Engineer: The target is an O-methyltransferase from Francisellaceae: MSIKSLFKSSSLDDYIDTNSVKLDVIAQQLFNKAKNDELSHMLSSPNQLQLLSLLLKIINVKRVLEIGVFRGFSTLVMAQALADDATIEACDIGYEYLKPYEHFWQQAKVEHKINLNIAPALETLDRFLQQQLKFDFVYIDADKPNYINYYEKALALMDSGGLIAIDNVLWSGRVADKSNNEVNTLVIRQLNNLIHDDKRVDACIIPIGDGINLLRKR

The starting minibinder is: RRYKFTDEERALLVKFLKVYGDSGKGVDLKGMSDDEKVEVLREYLRANKDLAKKYGLKEEDAELIARALR

Analyst: Every structure and binding change here is computed, and none is confirmed by measurement.

Engineer: The binder's K18, in helix 1, rests against target I148 and N149, its backbone hydrogen-bonding to N149. Would K18R be a predicted gain or loss?

Analyst: A large loss, with no reliable pose. Arginine keeps the charge but is bulkier, which this design may not accommodate. The starting binder remains the template.

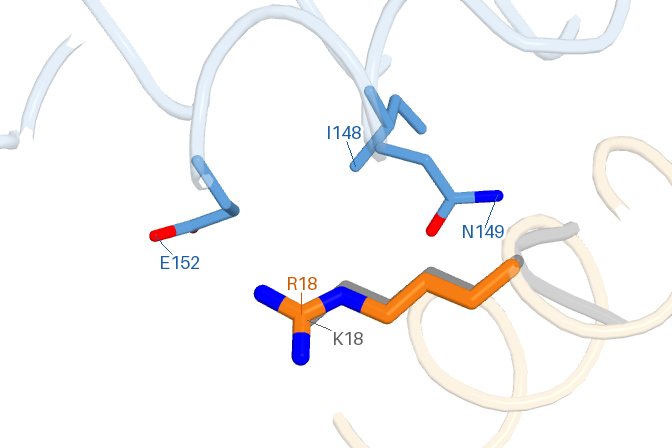
K18R overlaid on the template's pose near target I148, N149 and E152, with the old side chain gray, the new orange and the target blue. Only one of the repeated predictions is pictured each time, with dashes for its possible hydrogen bonds; the text goes by what most predictions agree on, which may be fewer bonds.

Engineer: Loop residue Y3 grazes target K178, and L13 in helix 1 lies against target Q190. Do Y3F and L13Q cost any predicted binding?

Analyst: Yes, binding is lost. Q13 hydrogen-bonds to Q190, but F3 has no lasting contact. R10 also loses its hydrogen bond to target N193, and K30 its salt bridge to target E182. Those losses may outweigh the new bond, so the template stays.

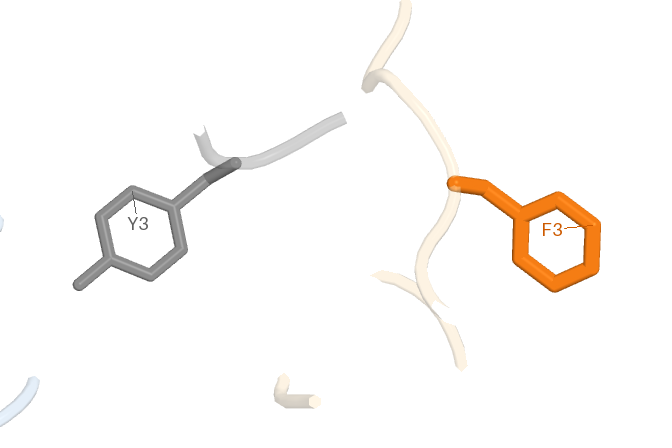
Y3F, with no target residue close enough to draw.

Engineer: In helix 1, L17 nestles among target I148, L186, V187 and Q190, while G21's backbone bonds to target N146. Do L17R and G21I make the modelled binder stick better?

Analyst: No, much worse, and no dependable pose emerges. Burying a charge in a greasy patch or crowding a close backbone contact could each explain it.

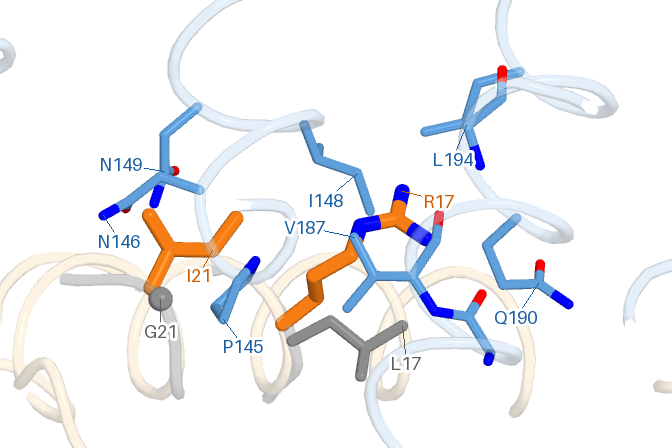
L17R and G21I overlaid on the template's pose near target N146, I148, L186 and V187.

Engineer: Take L17I and K18R at those same sites, plus Y55Q and L69Q. Y55 in helix 3 brushes target N149, and loop residue L69 brushes target N181 and L186. Is that bad news for predicted binding?

Analyst: Yes, very bad, leaving the pose uncertain. Isoleucine branches near the backbone and may fit differently from leucine, but K18R alone already gave this result. The template is unchanged.

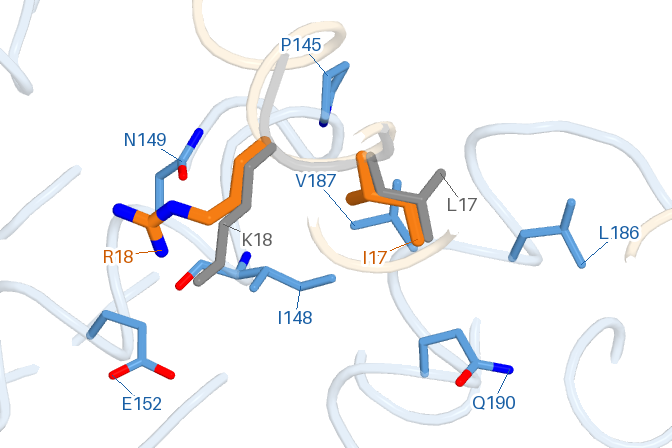
L17I and K18R overlaid on the template's pose near target I148, N149 and L186.

Engineer: R10 in helix 1 hydrogen-bonds to target Q190 and N193, and L69 has those light contacts. Weaker or stronger in the predictions: the design with R10Q and L69V?

Analyst: Stronger, and it becomes the template. Q10 only skims its old partners, but V69 packs against L186 and its backbone bonds to N181. The binder's V27 and L29 also reach target V183. Better loop seating may explain the gain, though neither swap is isolated.

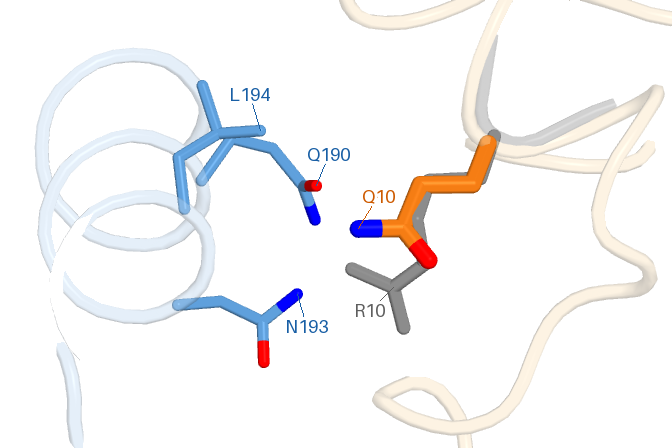
R10Q beside target Q190, N193 and L194.

Engineer: Consider R70N, where the terminal arginine just grazes target N181. Does it raise, lower or preserve predicted binding?

Analyst: Preserves it. N70 makes no lasting contact, and arginine probably contributed little. The swap is not kept.

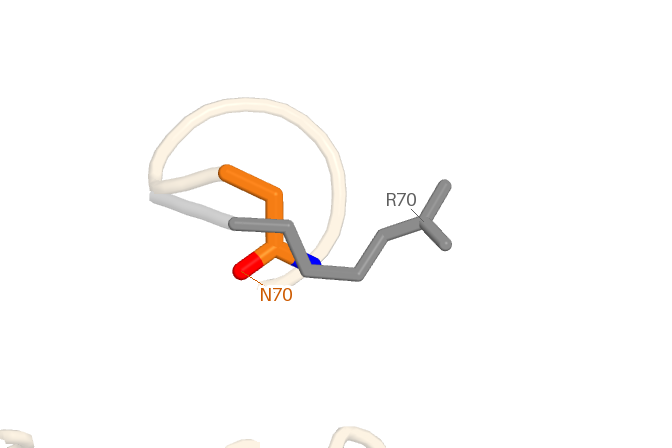
R70N, with no target residue close enough to draw.

Engineer: Loop residue F5 has no regular target contact. In helix 1, Q10 skims target Q190 and N193, F16 skims target V183, and G21 bonds to N146. Would F5Y, Q10S, F16P and G21A be a computed gain or loss?

Analyst: A large loss, without a credible pose. Proline may disrupt the helix, and even alanine may crowd position 21, but their effects can't be separated.

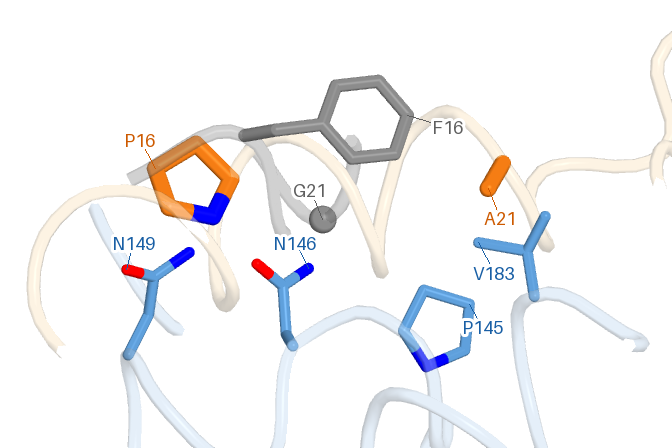
G21A and F16P overlaid on the template's pose near target P145, N146 and V183.

Engineer: Y20 in helix 1 lies against target P145, V183 and V187 and hydrogen-bonds to target N184. Does Y20F, with Q10Y at the light Q190 and N193 contact, cost predicted binding?

Analyst: Yes, heavily, and the pose is unresolved. Phenylalanine lacks tyrosine's hydrogen-bonding hydroxyl, and a ring at 10 may be too bulky. Either could matter.

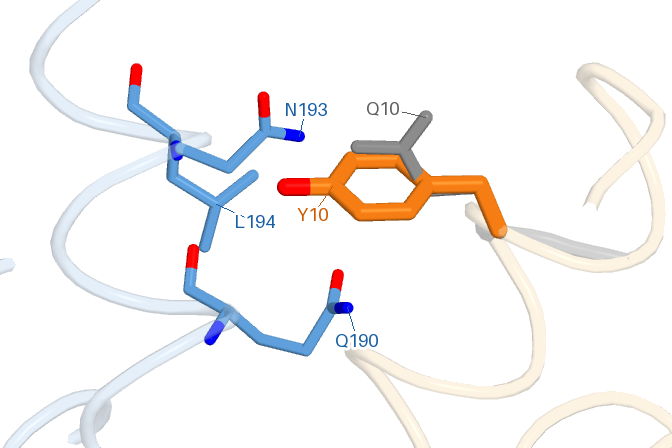
Q10Y overlaid on the template's pose near target Q190, N193 and L194.

Engineer: G21 and D22 in helix 1 both bond to target N146 through their backbones, and D22 touches target L122. Do G21H and D22E improve modelled binding?

Analyst: No, it is far worse, with no trustworthy pose. I suspect histidine's ring has no room where glycine sat, though the swaps come together.

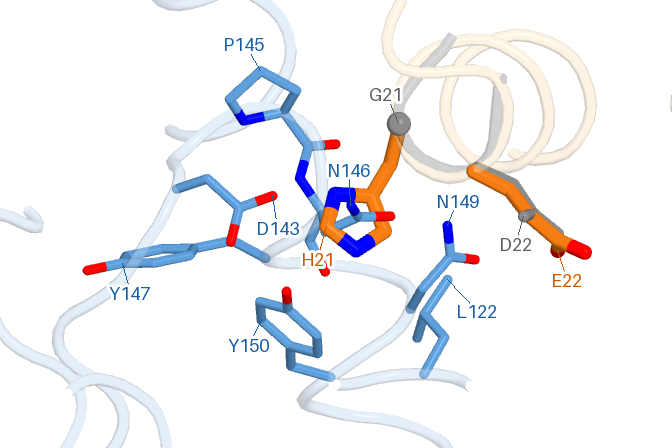
G21H and D22E overlaid on the template's pose near target L122, P145 and N146.

Engineer: On the template carrying Q10 and V69, K18 still contacts target I148 and N149. Is K18R bad news for predicted binding here?

Analyst: No, it's good news, and this becomes the template. R18 keeps lysine's contacts, adds a hydrogen bond to N149 and reaches target E152, whose acidity should suit it. The same swap hurt the starting binder badly, so its value seems to depend on the rest of the design. The contacts don't explain the reversal.

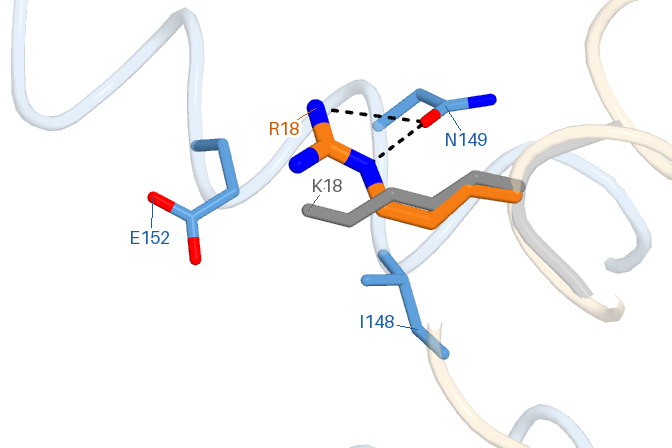
K18R beside target I148, N149 and E152.

Engineer: D22 touches target L122 and N146, while loop residues G26 and R70 and helix 4's A68 now have no stable target contact. Predicted weaker or stronger with D22E, G26R, A68M and R70N?

Analyst: Stronger, so all four enter the template. E22 keeps aspartate's contacts, R26 lies against target P145, M68 brushes target N181 and L186, and N70 packs against N181 with a backbone-to-backbone hydrogen bond.

Elsewhere, Q10 bonds to target N193 instead of Q190, and L13 reaches L186, while Y20 loses its N184 bond and V187 contact. The added loop contacts may outweigh those losses, but no single swap earns the credit.

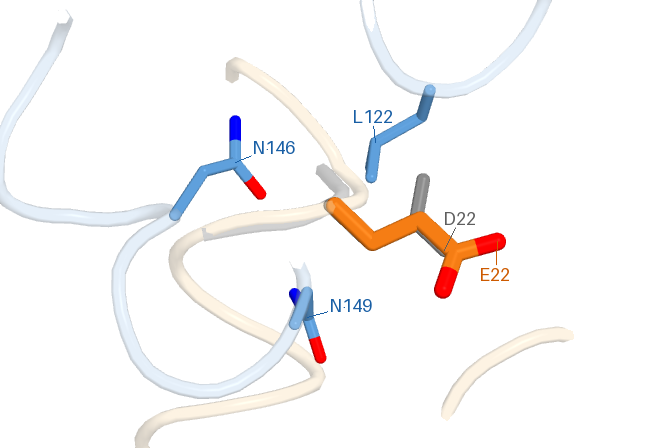
D22E beside target L122, N146 and N149.

Engineer: Consider L17V and M68R. L17 fills the patch formed by target I148, L186, V187 and Q190, and M68 brushes N181 and L186. Do they raise, lower or preserve computed binding?

Analyst: They lower it sharply. V17 no longer reaches Q190, R68 only grazes N181, and V69 comes off L186. Valine may underfill the patch, and arginine may unsettle the tail beside that hydrophobic surface. The template stands.

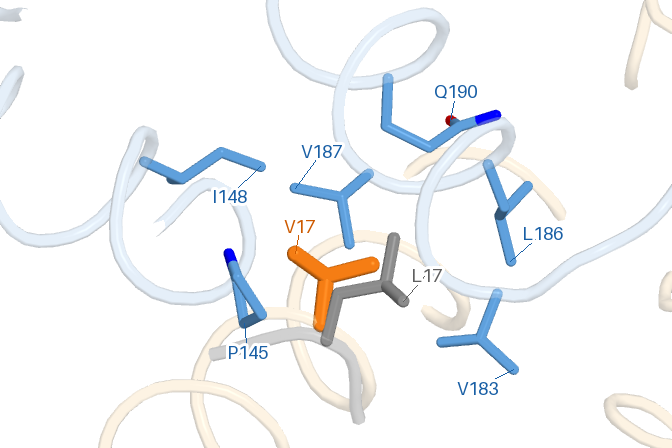
L17V beside target I148, L186, V187 and Q190.

Engineer: R67 in helix 4 has no persistent target contact. Would R67K be a predicted gain or loss?

Analyst: Neither one. Lysine keeps the charge and also stays clear of the target, which probably explains it. The template keeps R67.

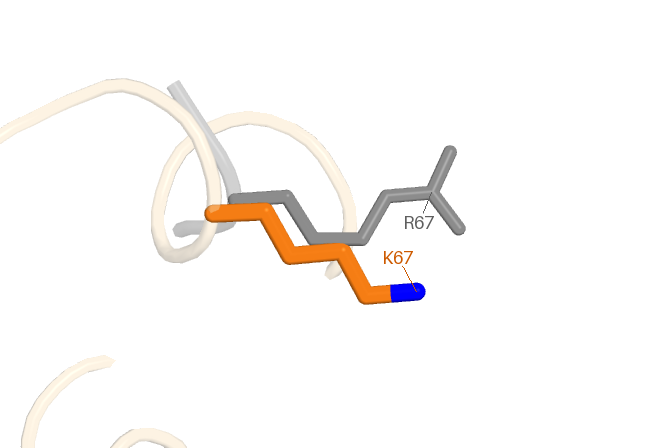
R67K, with no target residue close enough to draw.

Engineer: R26 rests on target P145, and N70 packs against and bonds to target N181. Do R26S and N70R cost any modelled binding?

Analyst: Yes, binding drops. S26 loses P145, probably being too short, and R70 touches N181 without the backbone bond. Either loss could be responsible, and neither swap is kept.

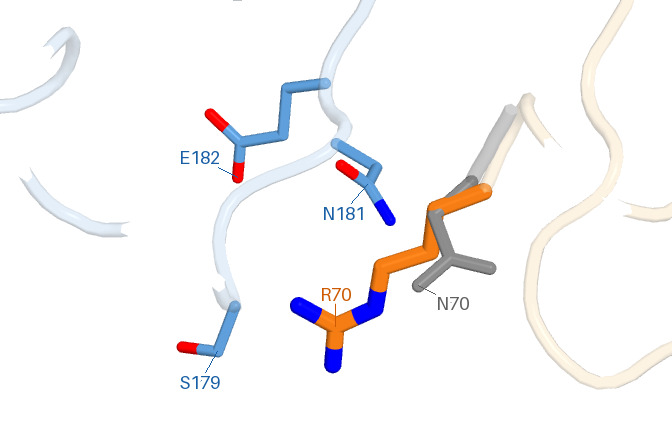
N70R beside target S179, N181 and E182.

Engineer: With G21's backbone bonded to target N146 and M68 brushing N181 and L186, do G21W and M68R make the binder stick better in the predictions?

Analyst: No, far worse, and it finds no convincing pose. Tryptophan probably cannot fit where the helix runs so close to the target, although M68R may contribute.

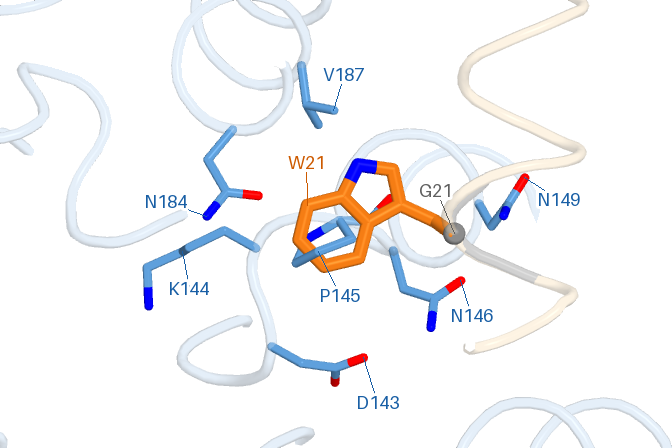
G21W overlaid on the template's pose near target P145, N146 and N149.

Engineer: Loop residues L29 and S33 make no consistent target contact in this template. Are L29F and S33T bad news for predicted binding?

Analyst: No, good news, and both are kept. F29 packs against target V183, while T33 stays off the target and K30 loses its salt bridge to E182. The larger hydrophobic ring plausibly drives the gain, though it isn't tested alone.

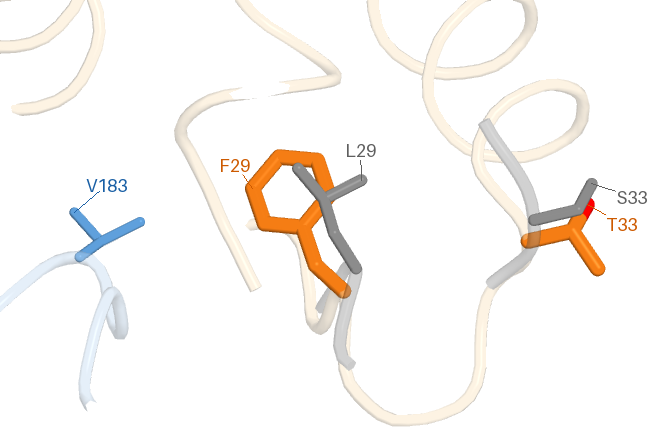
L29F and S33T near target V183.

Engineer: Which design is best overall?

Analyst: That one, which is predicted to bind far better than the start, with a confidently modelled interface: RRYKFTDEEQALLVKFLRVYGESGKRVDFKGMTDDEKVEVLREYLRANKDLAKKYGLKEEDAELIARMVN

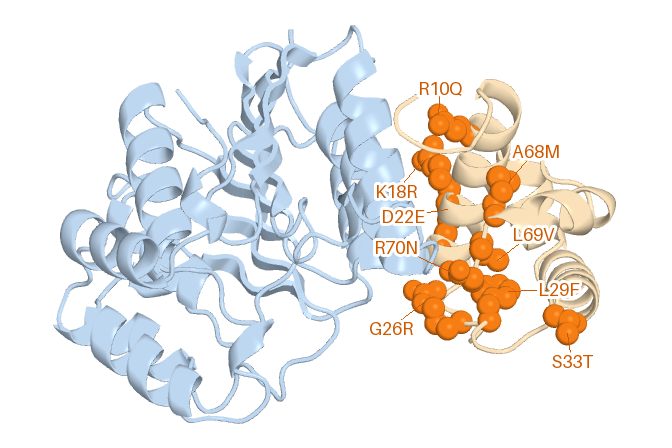
The final complex, with the target pale blue, the binder pale orange and side chains that differ from the start as orange spheres.

Engineer: What does this target want from a binder?

Analyst: The predictions favor a helix with hydrophobic L13, V14 and L17 covering target I148, L186, V187, Q190 and L194, and Y20's ring against target P145 and V183. They favor glycine at 21, with the backbones of 21 and 22 bonding to target N146. Polar Q10 meets target N193, and R18 suits target N149 and E152, though it helps only in the later template.

Around that helix, the favored design puts Y3 by target K178, a long side chain at 26 on P145, an aromatic at 29 on V183, a small hydrophobic one at 69 on L186, and N70's backbone against N181.

The predictions argue against bulk at 21, replacing leucine at 17, proline within helix 1 and arginine at 68, although each of those changes comes bundled with other swaps.